Scientist: The target is the biotin attachment protein from Thermoprotei, possibly one domain of it: MIREIVVPKDLWPRRGDWRGKIINIYVSEGDKVSSGDQLFEIEIEKAVLVIESEHNGVIKKILVKPGDDVRPGDPVMIIETSDD

The starting nanobody, numbered sequentially along its chain, is: EVQLVESGGGVVQPGGSLRLSCAASGSIVPPSTMAWYRQAPGKQRELVALITRKGKDYSADSVKGRFTISRVNAKDTVYLQMNSLRPEDTALYYCYMYQIDFDQWDEYWGQGTLVTVSS

Predicted structure:
């Protein structure tokens, strides 16, 4: 199943000023990942958060790069999941 | 009150081309993400192509090299250029847009435009 992996919508400390930054991308297109694997880091205000995979699958596309500005729900990567 | 209006569907022979378009009306901010999905009878809706606000795009493996998504920000419009059409591309094609509007985020779907590829 093809899924979007997005910037989390529920991690923002204050509504209305939703600006974050991609700090690091831990995977490459074609990588096989398992549930719990680290995918990317984002900075929200003063905090750095690591986002992990919720699924087993293969990374099909990476849509951002380190330094990019991001907002809640922005797509970061596309995964083809094996465990639906 | 954003409304998405799709157009460009129709009947075409295998190997033919179509260009789908989708325009947002009533939008007060540029959409963050625009995409095309499709659903064939008896199948799950699937992502066909997606384009981000920064212009980065994705296409499903089944259409890669044949379909191209693009957007025109001045018109809040997304296109899907479909080339080398095959019978398995027959489906109802839906426009999708994701927006962040002040203190909320919203998803919008079009009504669908039918594409039929038959010899």
């Amino acid at each position: 199943m093809i899924r979007e992996i997005v910037v989390p919508k529920d991690l923002w400390p204050r509504r209305g000023d939703w600006r974050g930054k991609i700090i690091n991308i831990y995977v490459s297109e074609g990588d096989k990942v398992s549930s719990g694997d680290q995918l990317f880091e984002i900075e929200i205000e003063k905090a750095v958060l690591v986002i992990e995979s919720e699924h087993n699958g293969v990374i099909k596309k990476i849509l951002v790069k380190p330094g990019d500005d991001v907002r809640p729900g922005d797509p970061v990567m596309i995964i083809e999941t094996s465990d639906d | 009150e954003v409304q998405l209006v799709e157009s460009g569907g129709g009947v075409v022979q295998p190997g033919g081309s179509l260009r789908l378009s989708c325009a947002a009306s009533g939008s007060i901010v540029p959409p963050s993400t625009m995409a095309w999905y499709r659903q064939a009878p008896g199948k799950q809706r699937e992502l066909v192509a997606l384009i981000t606000r920064k212009g980065k795009d994705y296409s499903a493996d089944s259409v890669k090299g044949r379909f191209t998504i693009s957007r025109v920000n001045a018109k809040d419009t997304v296109y899907l250029q479909m080339n080398s059409l095959r019978p398995e591309d027959t489906a109802l094609y839906y426009c999708y847009m994701y927006q962040i509007d002040f203190d909320q985020w919203d998803e919008y779907w079009g009504q669908g435009t039918l594409v039929t590829v038959s010899s």

Colleague: Every structure and effect here comes from computational prediction, not measurement.

Scientist: Does the binder gain or lose affinity with Tyr98Asn and Asp103Asn in CDR3?

Colleague: It is predicted to lose a great deal. Tyr98 lies against target Lys9, Pro72 and Gly73 and hydrogen-bonds to the Pro72 backbone, whereas the smaller Asn only grazes target Glu4. Position 103 loses its backbone hydrogen bond to target Arg15, and the pose shifts. The starting design remains the baseline.

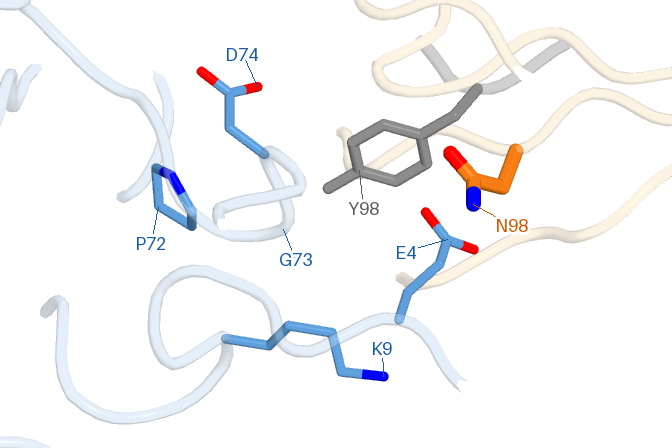
Tyr98Asn near target Glu4, Lys9, Pro72 and Gly73, with the old side chain gray, the new one orange and target residues blue. In every panel, a dashed line is a polar contact in that particular model; the text follows the consensus of the predictions, so the two can differ.

Scientist: Summarise the consequence of Ser32Asn in CDR1 with Ile100Leu in CDR3.

Colleague: Predicted binding is enhanced, and both mutations enter the baseline. Asn32 gives up serine's hydrogen bond to target Asp74, while Leu100 keeps isoleucine's contacts with target Trp18, Arg71 and Pro72. The binder's Asp101 backbone gains a hydrogen bond to Trp18, so leucine may seat the loop better, though neither mutation is isolated.

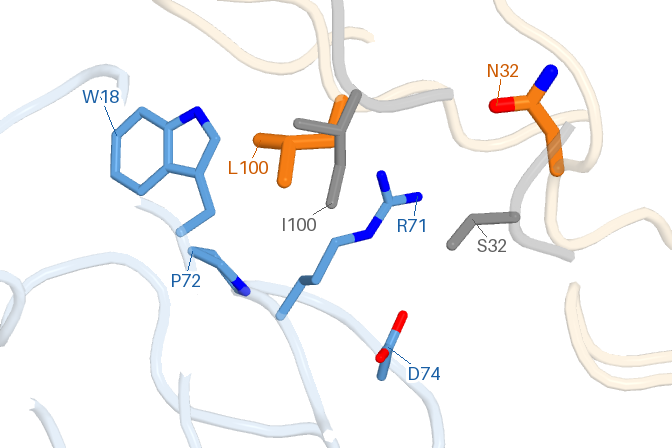
Ile100Leu and Ser32Asn with target Trp18, Arg71, Pro72 and Asp74.

Scientist: With Thr52Ser in CDR2, plus Phe102Pro, Gln104Gly and Trp105Ile in CDR3, is binding tightened or loosened?

Colleague: Greatly loosened, by the look of the prediction, so the baseline stands. Serine lacks threonine's methyl group and hardly reaches target Leu63 and Pro75. Proline, with no backbone NH, loses Phe102's hydrogen bond to target Gly16, and Ile105 loses tryptophan's contact with target Lys9.

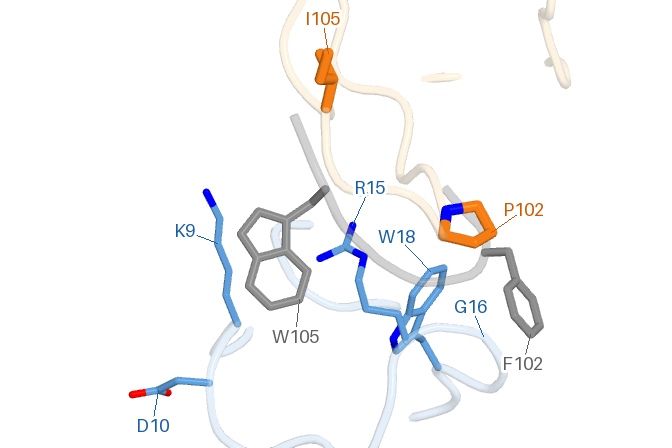
Phe102Pro and Trp105Ile with target Lys9, Arg15, Gly16 and Trp18.

Scientist: Do Thr52Phe, Arg53Leu and Asp57Thr in CDR2, with Asp103His, reduce the binder's hold?

Colleague: Yes, the predicted hold is far weaker, and we drop them. No reliable pose emerges, so I can only reason from the baseline. Leucine cannot replace Arg53's salt bridge to target Asp74, and phenylalanine may be too large for Thr52's place against target Leu63 and Pro75.

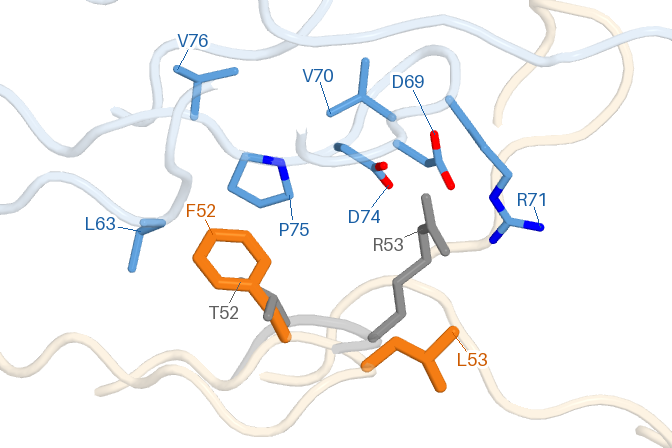
Thr52Phe and Arg53Leu laid onto the baseline pose, near target Leu63, Arg71, Asp74 and Pro75.

Scientist: Is affinity gained or lost with Tyr98Glu and Leu100Phe?

Colleague: Lost, in the prediction, so neither stays. Glu98 gives up tyrosine's contacts and puts a negative charge near target Glu4, which probably repels it. Phe100 keeps target Arg71 and Pro72 but loses Trp18, as do the backbone hydrogen bonds from binder residues 101 and 102.

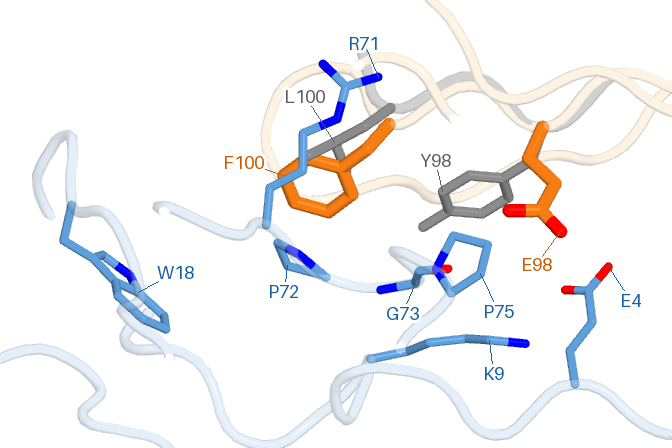
Tyr98Glu and Leu100Phe with target Glu4, Trp18, Arg71 and Pro72.

Scientist: Sum up the effect of Leu100Glu with Phe102Leu.

Colleague: Computed binding is sharply reduced, and the baseline is unchanged. Glu100 leaves target Trp18 and only brushes Arg71 and Pro72, which suggests this spot wants nonpolar packing despite the nearby positive charge. Leu102 still touches target Gly16, but the backbone hydrogen bonds at that position disappear.

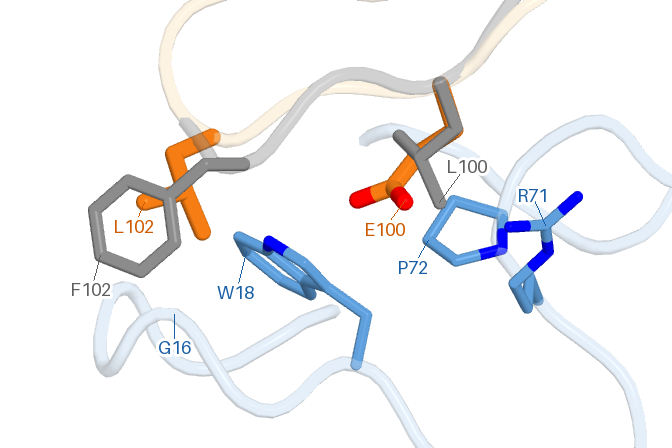
Leu100Glu and Phe102Leu with target Gly16, Trp18, Arg71 and Pro72.

Scientist: Do Leu50Glu, Lys56Asp and Tyr58Trp in CDR2, with Asp103Glu, tighten or loosen binding?

Colleague: They are predicted to loosen it severely and are discarded. The complex has no dependable pose. In the baseline, Leu50 rests on target Glu4 and Pro75, so glutamate there could bring like charges together. Tryptophan may also fit poorly where Tyr58 meets target Lys61 and Ile78.

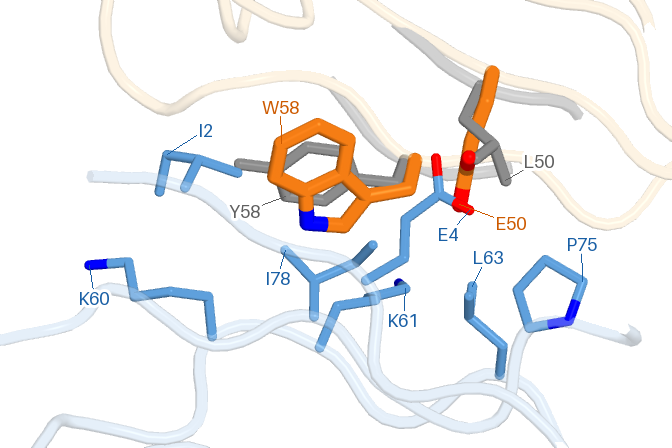
Tyr58Trp and Leu50Glu laid onto the baseline pose, near target Glu4, Lys61, Pro75 and Ile78.

Scientist: Is the hold reduced by Lys56Arg, Tyr58Arg, Tyr98Leu and Leu100Tyr?

Colleague: Yes, the expected hold is much reduced, again with an uncertain pose, and we keep the baseline. Binder Lys56 already sits near the positive target Lys61, and Arg58 would add another positive charge there. Leu98 would also lack tyrosine's hydrogen-bonding hydroxyl. Any of these could contribute.

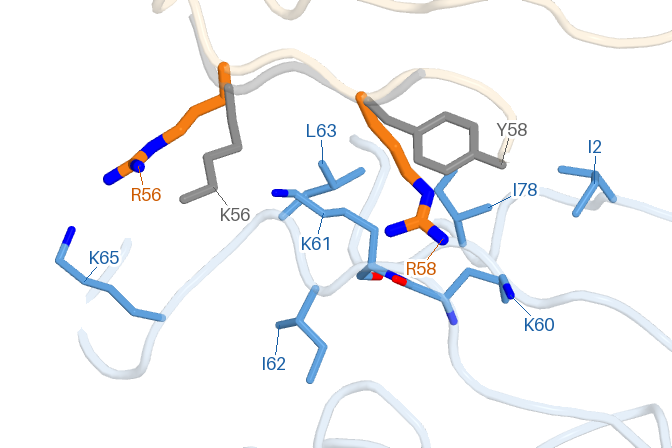
Tyr58Arg and Lys56Arg laid onto the baseline pose, near target Lys60, Lys61, Leu63 and Ile78.

Scientist: Tell me whether Lys56Ala, Tyr98Arg and Gln104Gly gain or lose affinity.

Colleague: Neither; predicted affinity is about the same, so the baseline stays. Ala56 still touches target Leu63, without the charge near Lys61. Arg98 trades tyrosine's contacts for a salt bridge to target Glu4 and a hydrogen bond to the Gly73 backbone. But the pose shifts and binder Thr33 and Leu50 leave target Pro75, so gains and losses may cancel.

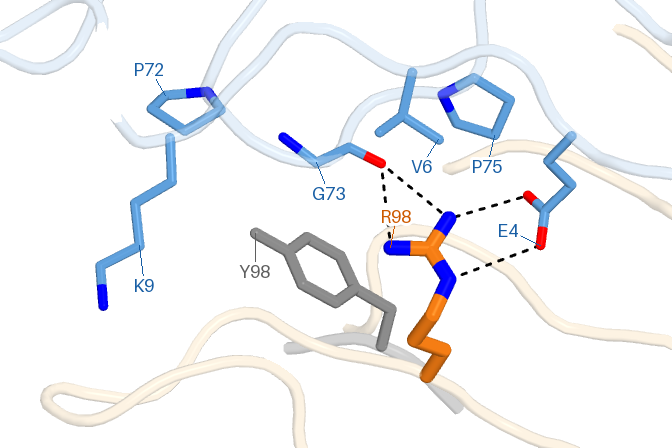
Tyr98Arg with target Glu4, Lys9, Pro72 and Gly73.

Scientist: Summarise what Arg53His, Leu100Tyr, Phe102Met and Trp105Tyr do to binding.

Colleague: They greatly reduce it in the prediction, and none is kept. The shorter, mostly neutral His53 loses the salt bridge to target Asp74. Tyr100 loses target Trp18, and Met102 no longer makes the backbone hydrogen bonds. Tyr105 adds a bond to the target's Lys9 backbone, apparently too little to compensate.

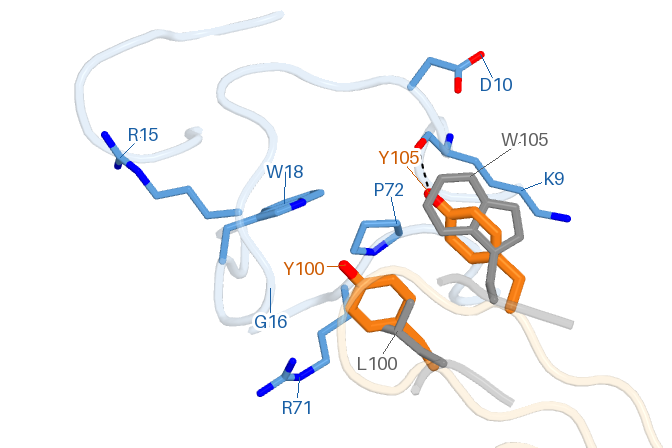
Leu100Tyr and Trp105Tyr with target Lys9, Trp18, Arg71 and Pro72.

Scientist: With Asp57Met, Tyr98Trp, Leu100Met and Asp103Phe, is binding tighter or looser?

Colleague: Looser, as modelled, so the baseline holds. The side chains explain little: Trp98 and Met100 keep their predecessors' contacts, Met57 stays peripheral, and Phe103 adds packing against target Arg15 and Gly16. The cost may lie in the lost backbone hydrogen bonds from binder residues 101 and 102 to target Trp18.

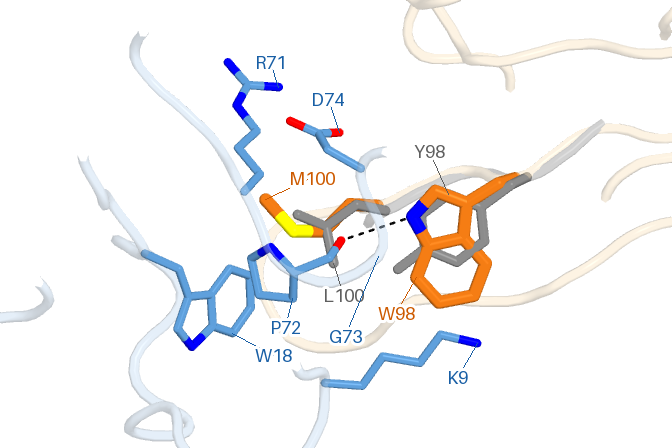
Tyr98Trp and Leu100Met with target Lys9, Trp18, Arg71, Pro72 and Gly73.

Scientist: Does Tyr58Trp with Asp103Ser weaken the hold?

Colleague: Yes, the predicted hold is far weaker, with no trustworthy pose, and the pair is dropped. Asp103 only skims the target in the baseline, while Tyr58 lies against target Lys61 and Ile78. I suspect the larger ring, although position 103 could matter for the loop's shape.

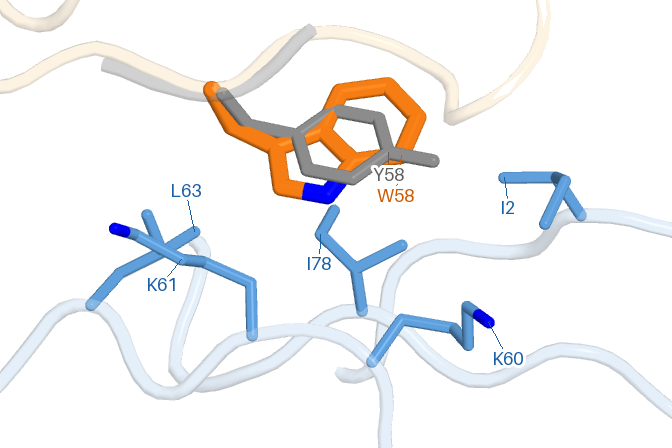
Tyr58Trp laid onto the baseline pose, near target Ile2, Lys61 and Ile78.

Scientist: Do Asn32Leu, Asp57Thr, Tyr98Arg and Gln104Gly gain or lose affinity?

Colleague: They gain predicted affinity and form the new baseline. Leu32 packs against target Arg71 and Gly73, where asparagine had no lasting contact. Arg98 again pairs with target Glu4 and bonds to the Gly73 backbone. Thr57 and Gly104 hardly touch the target, but binder Trp105 now reaches target Val6 and Pro72.

Scientist: Why does this differ from the earlier step with Arg98 and Gly104?

Colleague: That step had Ala56 and lacked Leu32 and Thr57. Here the contacts with target Pro75 survive, so Leu32 may steady the pose, but no variant isolates it.

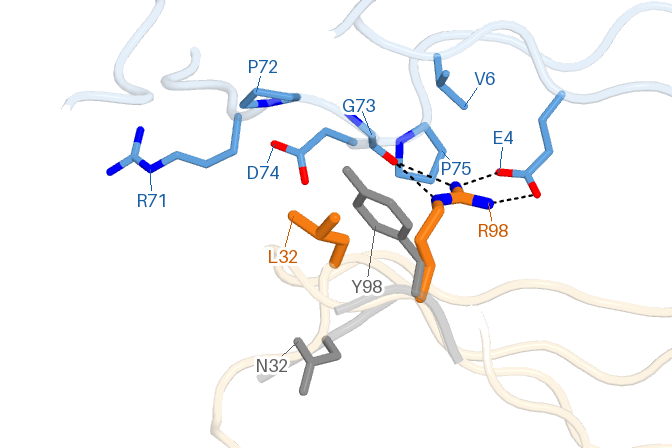
Tyr98Arg and Asn32Leu with target Glu4, Arg71, Pro72 and Gly73.

Scientist: Summarise the consequence of Thr52Ser, Tyr58Glu, Leu100Phe and Gly104Leu.

Colleague: Expected binding is greatly reduced and no pose is reliable, so we discard them. Glutamate might complement target Lys61, but it removes the ring that also covers target Ile2 and Ile78. Ser52 and Phe100 each accompanied lost packing before, so the blame may be shared.

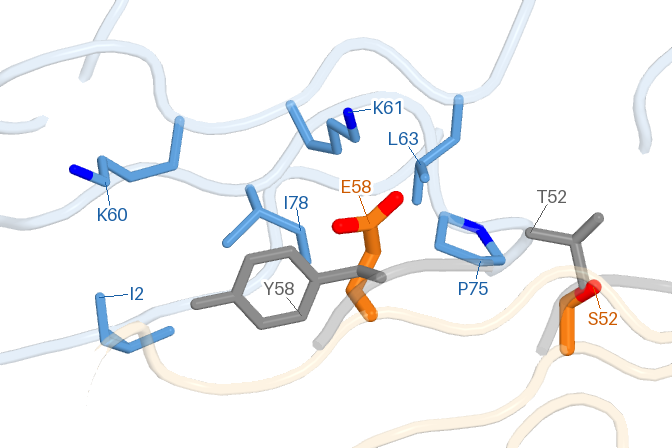
Tyr58Glu and Thr52Ser laid onto the baseline pose, near target Ile2, Lys61, Leu63, Pro75 and Ile78.

Scientist: Is binding tightened or loosened by Leu32Arg, Leu100Pro and Phe102Tyr?

Colleague: Loosened, going by the prediction, and the baseline stays. Arg32 loses leucine's packing, perhaps repelled by target Arg71. The compact Pro100 leaves target Trp18 and Pro72 and only grazes Arg71. Position 102 makes little contact with either ring.

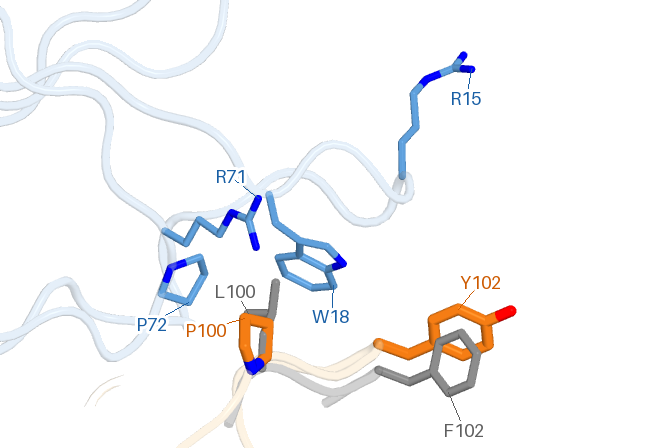
Leu100Pro and Phe102Tyr with target Arg15, Trp18, Arg71 and Pro72.

Scientist: Do Leu32Ile, Leu50Phe and Asp101Glu reduce the hold?

Colleague: Yes, the computed hold drops steeply, so they are left out. Ile32 loses target Arg71, and position 101 stays marginal. Phe50 adds target Leu63 and Ile78 to leucine's contacts, yet binder Thr33 loses target Pro75 and binder Thr52 loses Leu63. The ring may gain its contacts by displacing its neighbours.

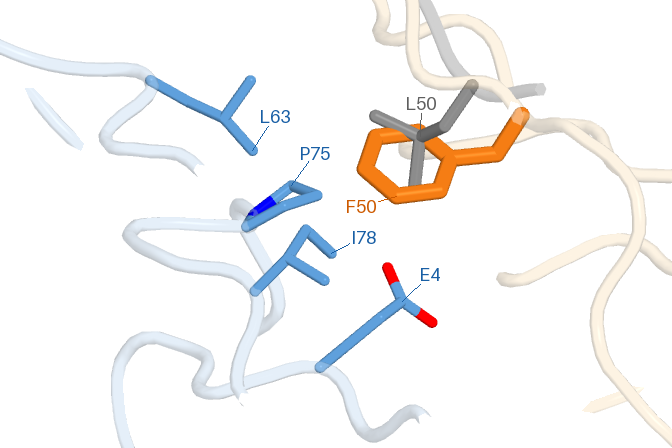
Leu50Phe with target Glu4, Leu63, Pro75 and Ile78.

Scientist: Is affinity gained or lost with Lys54Leu and Lys56Ala in CDR2, plus Asp106Val in CDR3?

Colleague: Gained, according to the prediction, and all three join the baseline. Leu54 trades lysine's salt bridge to target Asp69 for packing against Asp68. Ala56 keeps target Leu63, and position 106 has no stable contact before or after. These contacts don't explain the gain, though exposed salt bridges often contribute little.

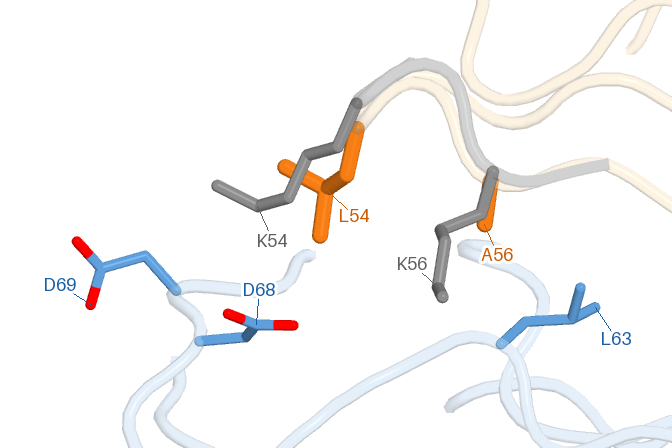
Lys54Leu and Lys56Ala with target Leu63, Asp68 and Asp69.

Scientist: Which design is best overall?

Colleague: That one, with a confidently modelled interface and far better predicted binding than the start. It carries Ser32Leu, Lys54Leu, Lys56Ala, Asp57Thr, Tyr98Arg, Ile100Leu, Gln104Gly and Asp106Val: EVQLVESGGGVVQPGGSLRLSCAASGSIVPPLTMAWYRQAPGKQRELVALITRLGATYSADSVKGRFTISRVNAKDTVYLQMNSLRPEDTALYYCYMRQLDFDGWVEYWGQGTLVTVSS

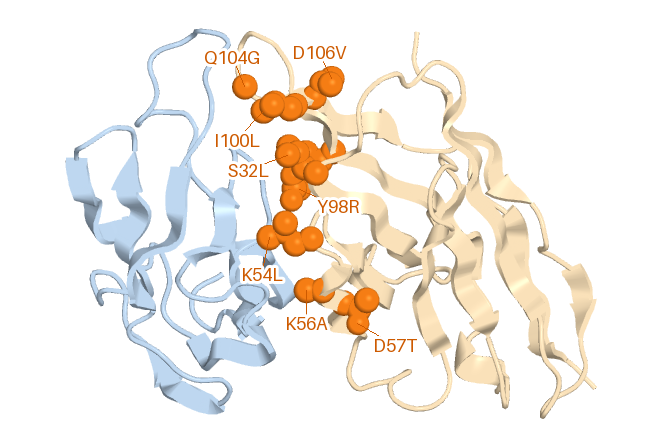
The final complex, with the target pale blue, the binder pale orange and side chains that differ from the start as orange spheres.

Scientist: What does this target want from a binder?

Colleague: The predictions favor nonpolar packing around the target's loop from Arg71 to Pro75, flanked by salt bridges. On the binder, that means leucine at 32 and 100, with Leu100 also reaching target Trp18, and Trp105 across target Val6, Lys9, Pro72 and Gly73. Modestly sized Thr33, Leu50 and Thr52 suit the area around target Pro75, while Tyr58 covers target Ile2, Lys61 and Ile78. Binder Arg53 pairs with target Asp74, Arg98 with target Glu4, and framework Asp61 with target Lys60. Alanine suffices at 56.

The predictions disfavor acids facing target Glu4, extra bulk at 50 or 52, and replacing Arg53, Tyr58 or Leu100. Every variant that changes Tyr58 lacks a reliable pose. Because the mutations always come in groups, each preference for a single position remains an inference.